Scientist: How does a small protein grip a patch of mostly greasy helical side chains while also satisfying the polar groups among them? The target is a glycolipid transfer protein domain-containing protein from Lampyrinae, and the design is a 64-residue minibinder.

Target: MEYFGMDTYFRVFQRPFPHQTLFKIKTIDFIIPCRDFVHLLHEISMVFTLPRVTMQNHLEKVIDRYNENQDKFKFLEEMILTEQTDDNSPLITALLQLRRHLQFFLEYFEGICNDELLQEDTSIIAKFAYSNTLEPTHGWFLKLCYNLMICLFPKRTQFINKLGFSKENMQEFVLEDMHEFTFNLRCCANYLQHIYLVNGLEVLPRKKKMKIS

Starting binder: MNKKERKKLFRAFKKLLKIAKKVLKKTGDSDEVDDDEETDDDMSEFDEAAREFVKELKKIKKKK

In silico complex, binder last:
């Protein structure tokens, strides 16, 4: 799809992340913007490939479960509550991981929107975002992977230009759309996190498996 | 960073990315890597690629 004029990659989304959290979130209203966000990450930089592929795999599990009974799973909370009694639910893990990765990018995008110094090196913002979201849940291997990946995160101007389809004079429009995107995603992510917390589903990284001999 | 330096750094990163995806697929997306024979070769290859990446990154930072 080609965009002309004032369009940004945020305008490609079929629908925004739901920002009205006073009501239950429809599962499809979460799935569609997740799919479009995964596509956005693919288009912006190959540097995002590791979190993108991880998010894609988890999203596929959510989609597959939703498609098994769309009426029963009309609302995201109902999916979670149905699965919470299964100790090894792939859905519970998939949604948890998907939300945590969304929160990483949320923090990164917010950091870019709020950076008054307009610093071209975004790796410090990315390290802060990582430390607040994914890092506490990662073991040594993923910590090493992410720390190396973050060293290659795009410069501010390159990142914003890419989000504006590399057209001239798009920086203000990209940042405005990014700000709205982060507001909607934060509302959605906070809703999901709350459901996990109140139901005792928020977990820490597992310790190394004990071998039984 | 010039075009040649960026290409070298990204080439090293692509190696790391390929190995990391292979390891994570074998561990079922778990970040706890077991000491089994199937992952030993991958982890050795990953360590070598990680050292290459850090080496290239240090060269770029030292020039600045």
């Amino acid at each position: 799809m080609e965009y002309f004029g004032m369009d940004t990659y945020f305008r490609v989304f079929q629908r925004p992340f739901p920002h009205q959290t006073l009501f239950k979130i429809k599962t499809i209203d979460f799935i569609i913007p997740c799919r479009d966000f995964v596509h956005l990450l693919h288009e912006i930089s190959m540097v995002f490939t590791l979190p993108r592929v991880t998010m894609q795999n988890h999203l596929e599990k959510v989609i597959d479960r939703y498609n098994e009974n769309q009426d029963k799973f009309k609302f995201l909370e109902e999916m979670i509550l149905t699965e919470q009694t299964d100790d090894n639910s792939p859905l519970i893990t998939a949604l948890l991981q998907l939300r945590r990765h969304l929160q990483f990018f949320l923090e990164y995008f917010e950091g870019i929107c709020n950076d008054e110094l307009l610093q071209e090196d975004t790796s410090i913002i990315a390290k802060f975002a990582y430390s607040n979201t994914l890092e506490p849940t990662h073991g040594w291997f993923l910590k090493l992977c992410y720390n190396l990946m973050i060293c290659l995160f795009p410069k501010r101007t390159q990142f914003i230009n890419k989000l504006g389809f590399s057209k001239e004079n798009m920086q203000e429009f990209v940042l405005e759309d990014m700000h709205e995107f982060t507001f909607n995603l934060r509302c959605c992510a906070n809703y999901l996190q709350h459901i996990y917390l109140v139901n005792g589903l928020e977990v820490l990284p597992r310790k190394k498996k004990m071998k039984i001999s | 960073m010039n075009k040649k330096e960026r290409k070298k750094l990204f080439r090293a990163f692509k190696k790391l990315l390929k190995i990391a995806k292979k390891v994570l697929k074998k561990t079922g997306d778990s970040d706890e890597v077991d000491d089994d024979e199937e992952t030993d070769d991958d982890m050795s290859e990953f360590d070598e690629a990680a050292r290459e990446f850090v080496k290239e990154l240090k060269k770029i930072k030292k020039k600045k």

Colleague: Every structure and binding outcome here is a computed prediction, with no assay behind it. Each step makes a replacement in the reference, the best design so far.

Scientist: What is the predicted binding consequence of p.Leu24Val?

Colleague: None. This shortens a side chain in the binder's first helix, but neither version docks convincingly, so there are no contacts to compare. The starting design remains the reference.

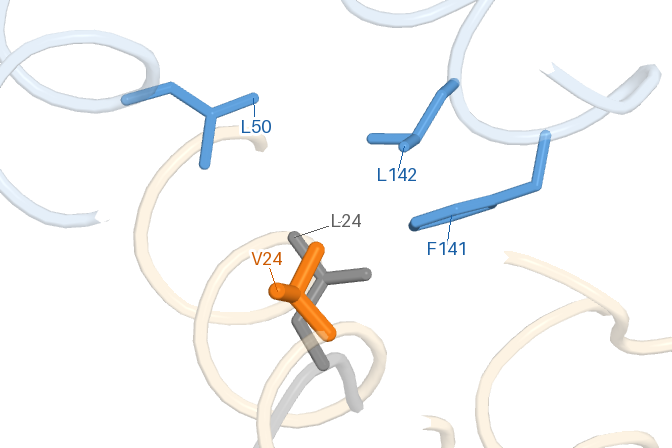
Binder p.Leu24Val, with the old side chain gray, the new one orange, and target Leu50, Phe141 and Leu142 blue. In every panel, a dashed line is a polar contact in that particular model; the text counts only contacts that most of the models share.

Scientist: Give me a call on p.Ala50Val: keep, cut, or indifferent?

Colleague: Keep; predicted binding improves. The binder now takes a definite position, with Val50 in its second helix against target Leu148. Valine's extra methyl groups plausibly supply hydrophobic contact that alanine cannot. This becomes the reference.

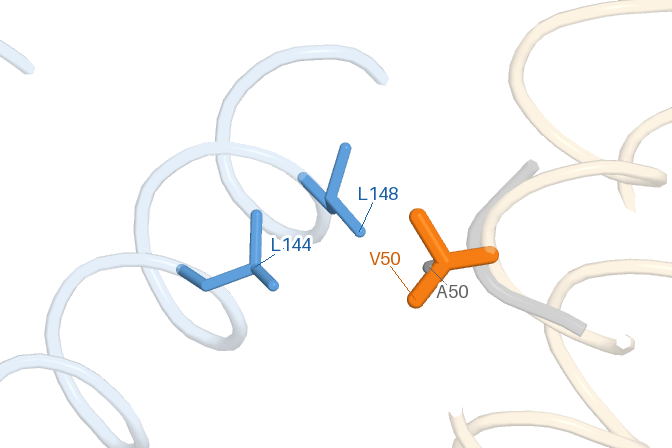
Binder p.Ala50Val with target Leu144 and Leu148.

Scientist: Would p.Val33Ile likely compromise the binder's hold?

Colleague: Unlikely; the hold is expected to tighten. Both residues in this binder loop position rest on target Phe141, and binder Asp31 gains contact with target Gly139. The longer isoleucine may fit the aromatic ring better. It is carried forward.

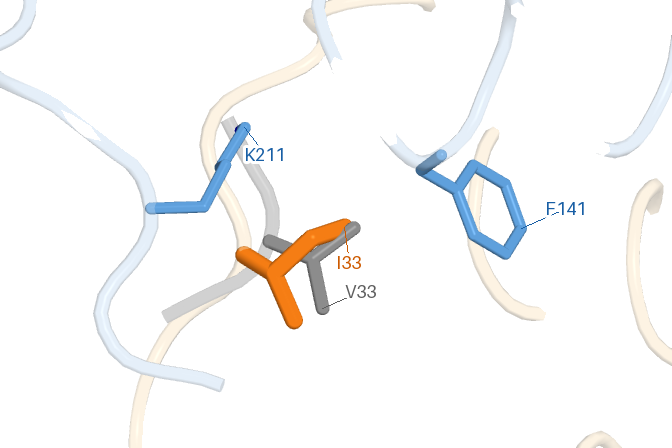
Binder p.Val33Ile with target Phe141 and Lys211.

Scientist: Sum up the predicted effect of p.Leu24Trp.

Colleague: A steep decline. Binder Leu24 nestles among target Leu50, Phe141 and Leu142, whereas the variant has no reliable placement. The bulky indole probably overfills that space, so leucine stays.

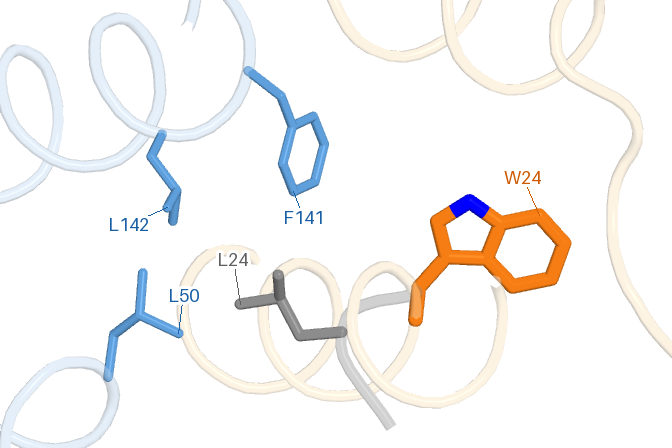
Binder p.Leu24Trp laid onto the earlier pose, with target Leu50, Phe141 and Leu142.

Scientist: Keep, cut, or indifferent on p.Met43Glu?

Colleague: Cut; modelled binding is far worse. Met43, in the binder's second helix, lies against target Trp140 and Phe141, and with glutamate no convincing complex forms. Burying a carboxylate against those rings would likely cost it water without offering a countercharge.

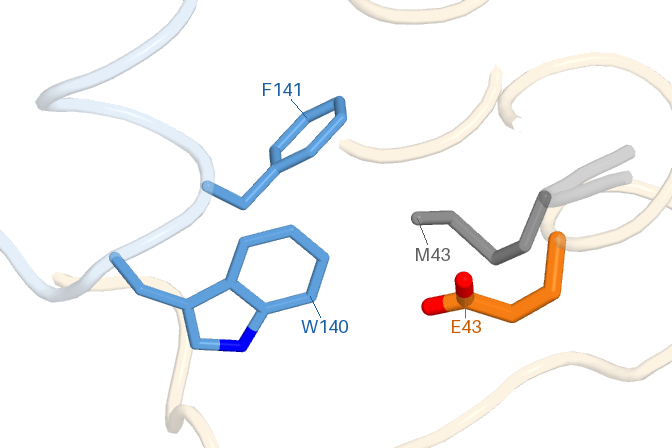
Binder p.Met43Glu with target Trp140 and Phe141.

Scientist: Would p.Asp31Glu loosen the hold?

Colleague: Yes, that is the prediction. Asp31 in the binder loop touches target Gly139 and Leu142 and hydrogen-bonds to their backbone. Glutamate retains only the packing against Leu142, the binder shifts, and its Asp29 loses a hydrogen bond to target Asn57. The charge is unchanged, so the extra methylene probably misplaces the carboxylate.

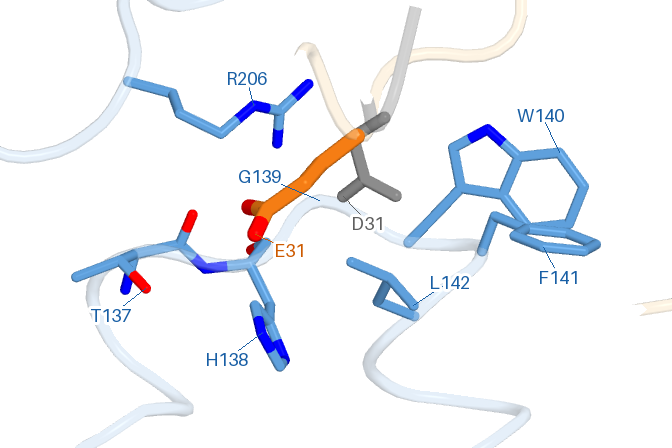
Binder p.Asp31Glu with target residues including Gly139, Leu142 and Arg206.

Scientist: Describe the computed consequence of p.Phe53Gln briefly.

Colleague: A large decline. Phe53, in the binder's second helix, covers target Leu148 and Leu152. With glutamine the docking becomes uncertain, presumably because a polar amide is a poor partner for leucines.

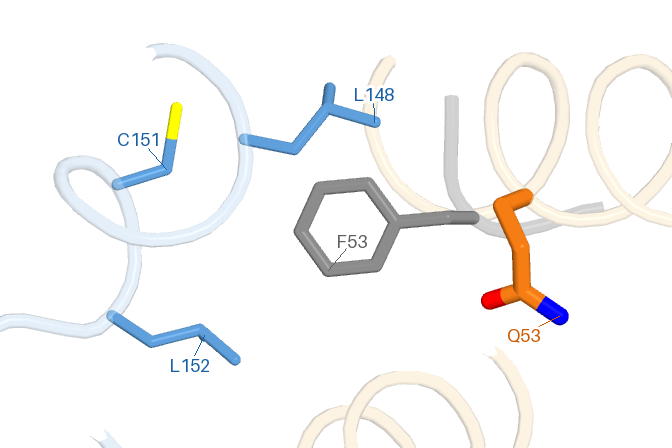
Binder p.Phe53Gln laid onto the earlier pose, with target Leu148, Cys151 and Leu152.

Scientist: What is your call on p.Phe53Ile?

Colleague: Cut; predicted binding falls sharply, and again the binder finds no dependable position. Isoleucine is hydrophobic, so greasiness alone seems insufficient. Spanning those target leucines may take the reach and flat face of phenylalanine, which stays.

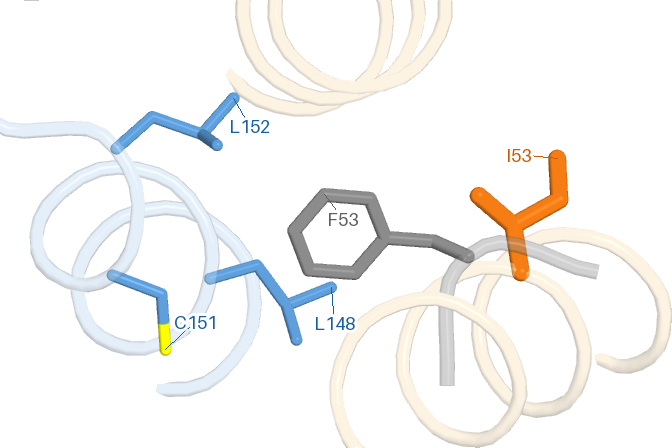
Binder p.Phe53Ile laid onto the earlier pose, with target Leu148, Cys151 and Leu152.

Scientist: Is p.Asp31Tyr likely to compromise the grip?

Colleague: Yes, the modelled grip weakens severely. Aspartate's bonds to the target backbone give way to no trustworthy arrangement at all. A large phenol probably cannot fit where the short carboxylate sits.

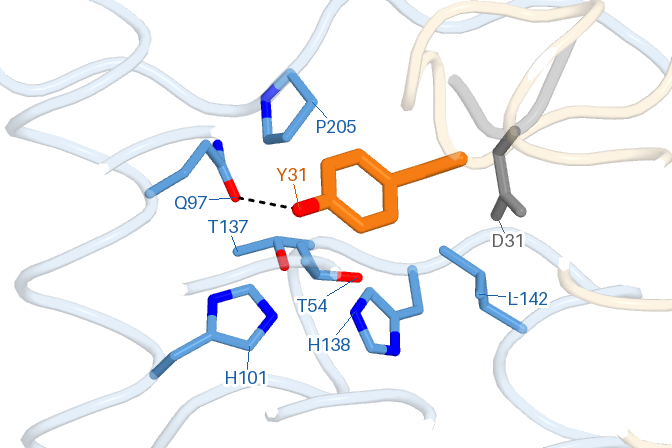
Binder p.Asp31Tyr with target residues including Thr54, His138 and Leu142.

Scientist: A verdict on the predicted effect of p.Asp34Glu?

Colleague: Improvement. Neither residue at this binder loop position makes lasting contact with the target, so the contacts do not explain the gain. Glu34 joins the reference.

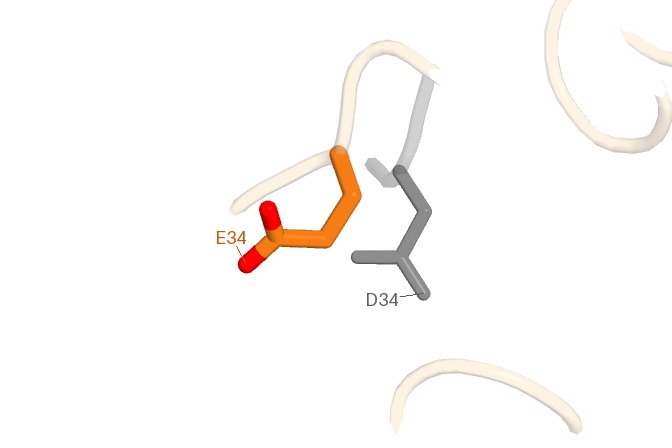
Binder p.Asp34Glu, with no target residue close enough to draw.

Scientist: How do you call p.Leu9Tyr?

Colleague: Cut; computed binding is much worse. Leu9, in the binder's first helix, meets target Leu152, while the tyrosine variant has no clear docking. The larger ring or its hydroxyl may disrupt a close aliphatic fit.

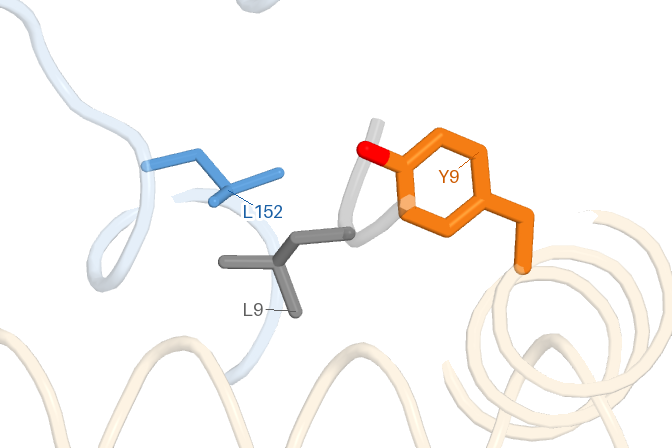
Binder p.Leu9Tyr laid onto the earlier pose, with target Leu152.

Scientist: Would p.Asp29Gly weaken the hold?

Colleague: Unlikely; it is expected to stay about the same. Asp29 in the binder loop only grazes target Thr54, Asn57 and His58 in this reference, and glycine makes no persistent contact. There seems to be little to lose, and the reference is unchanged.

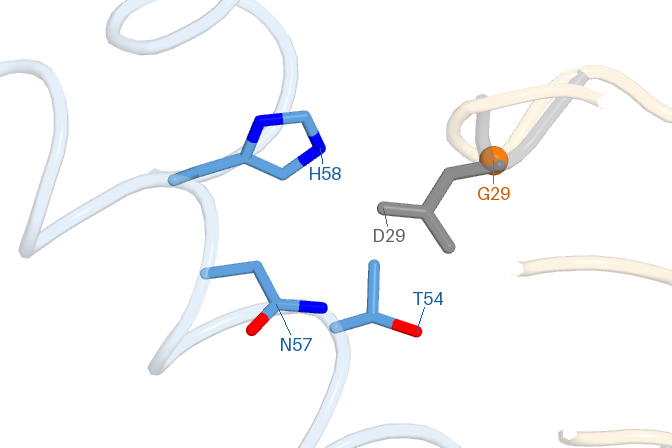
Binder p.Asp29Gly with target Thr54, Asn57 and His58.

Scientist: What is predicted for p.Ile33Val?

Colleague: Decline. Binder Ile33 contacts target Phe141, while valine touches both Trp140 and Phe141, so touching more residues need not mean a better fit. The contacts leave the cause open, but this reversal agrees with the earlier step, and isoleucine stays.

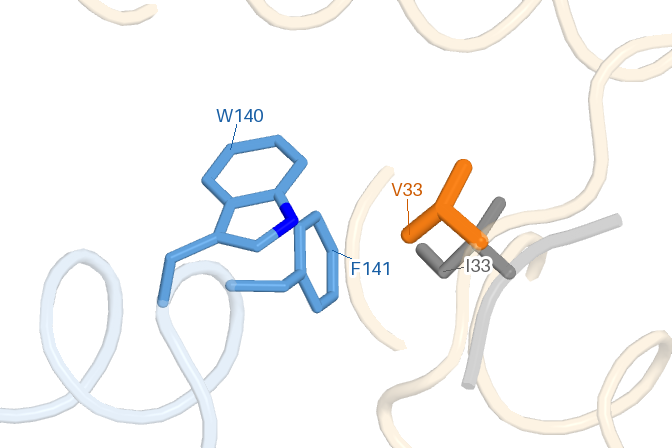
Binder p.Ile33Val with target Trp140 and Phe141.

Scientist: Keep, cut, or indifferent for p.Asp29Glu?

Colleague: Cut; predicted binding worsens greatly. Where aspartate only brushes the target, glutamate leans on Thr54 and hydrogen-bonds to Asn57, and binder Phe13 gains contact with target Val47. These apparent gains do not explain the loss. Since glycine is tolerated, the longer side chain may carry a hidden cost.

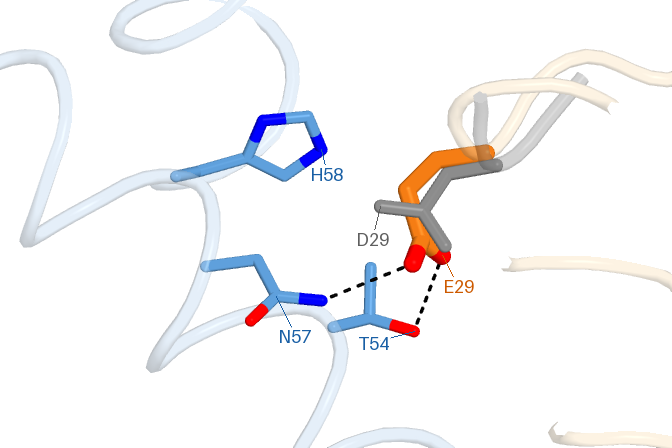
Binder p.Asp29Glu with target Thr54, Asn57 and His58.

Scientist: Would p.Lys21Leu compromise the hold?

Colleague: Unlikely; the modelled hold tightens. Lys21, in the binder's first helix, skims target Thr49 and Leu50, whereas leucine settles against Leu50 and Val53. A branched hydrocarbon probably suits that nonpolar surface better than a flexible, charged chain. This is the new reference.

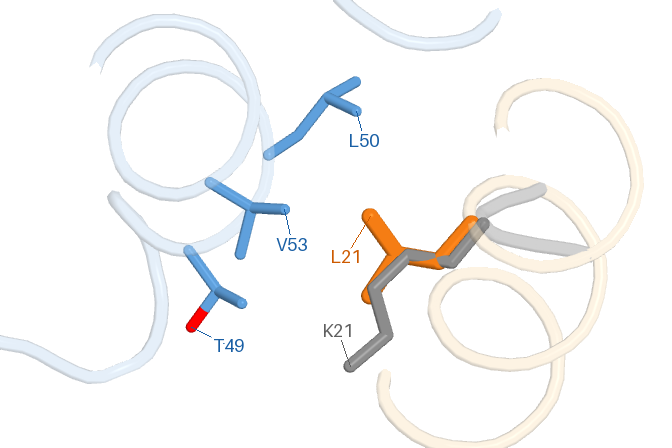
Binder p.Lys21Leu with target Thr49, Leu50 and Val53.

Scientist: Give me a verdict on the expected effect of p.Asp31Pro.

Colleague: Decline. Proline still touches target Leu142, but loses the Gly139 contact and aspartate's hydrogen bonds. The binder moves, and its Leu24 trades target Phe141 for Leu50. As with glutamate and tyrosine, losing a well-placed carboxylate is the likely cause, so Asp31 stays.

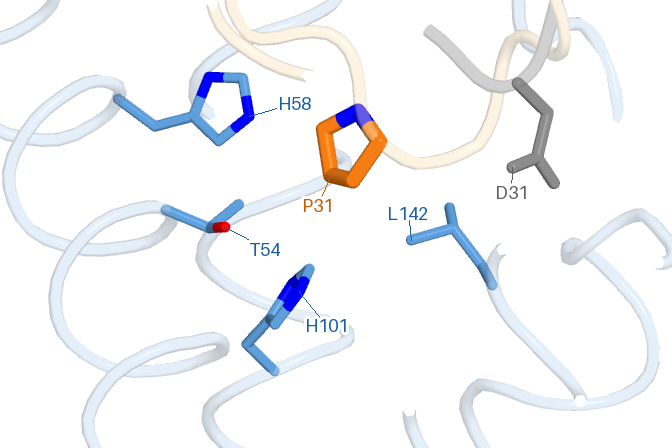
Binder p.Asp31Pro, the old binder laid onto the new pose, with target Thr54, His58, His101 and Leu142.

Scientist: Your call on p.Leu9Gly?

Colleague: Cut; computed binding drops heavily. Glycine gives up leucine's contact with target Leu152 and may also destabilize the binder's helix. Taken with tyrosine, this suggests a need for a medium-sized hydrophobic side chain.

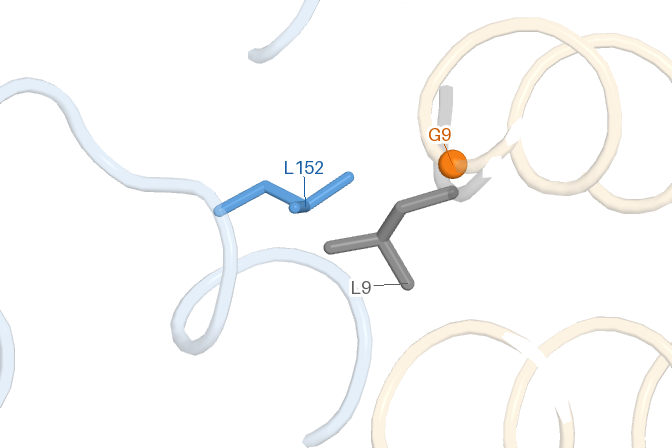
Binder p.Leu9Gly with target Leu152.

Scientist: Which design comes out best overall?

Colleague: The one carrying p.Lys21Leu, p.Val33Ile, p.Asp34Glu and p.Ala50Val. It is predicted to bind far better than the start, with a confidently modelled interface.

Final binder: MNKKERKKLFRAFKKLLKIALKVLKKTGDSDEIEDDEETDDDMSEFDEAVREFVKELKKIKKKK

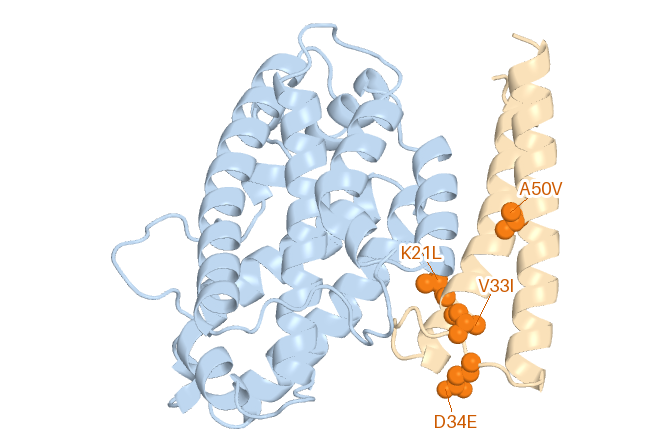
The final complex, with the target pale blue, the binder pale orange, and side chains that differ from the start as orange spheres.

Scientist: So what does this target want from a binder?

Colleague: The predictions favor hydrophobic side chains sized to their places. Binder Leu9, Val50 and Phe53 cover the patch formed by target Leu148 and Leu152. Binder Leu24, Ile33 and Met43 gather around target Phe141, and binder Leu21 extends the cover to target Leu50 and Val53. Other binder residues, including Phe10, Phe13 and Phe46, add packing, though no step tests them.

Among polar groups, they favor a short carboxylate at binder position 31, bonded to the backbone of target Gly139 and Leu142. Glutamate is preferred at binder position 34 for no visible reason, and binder Glu32 forms an untested salt bridge with target Arg206. Binder Asp29 hydrogen-bonds to target Asn57 in the final model, although glycine does about as well in an earlier reference.

The predictions argue against large rings at binder positions 9, 24 and 31, lengthening either Asp29 or Asp31, and proline at 31. They also disfavor stripping away the side chain of Leu9, putting a carboxylate in place of Met43, or exchanging the ring of Phe53 for a smaller group, whether polar or greasy.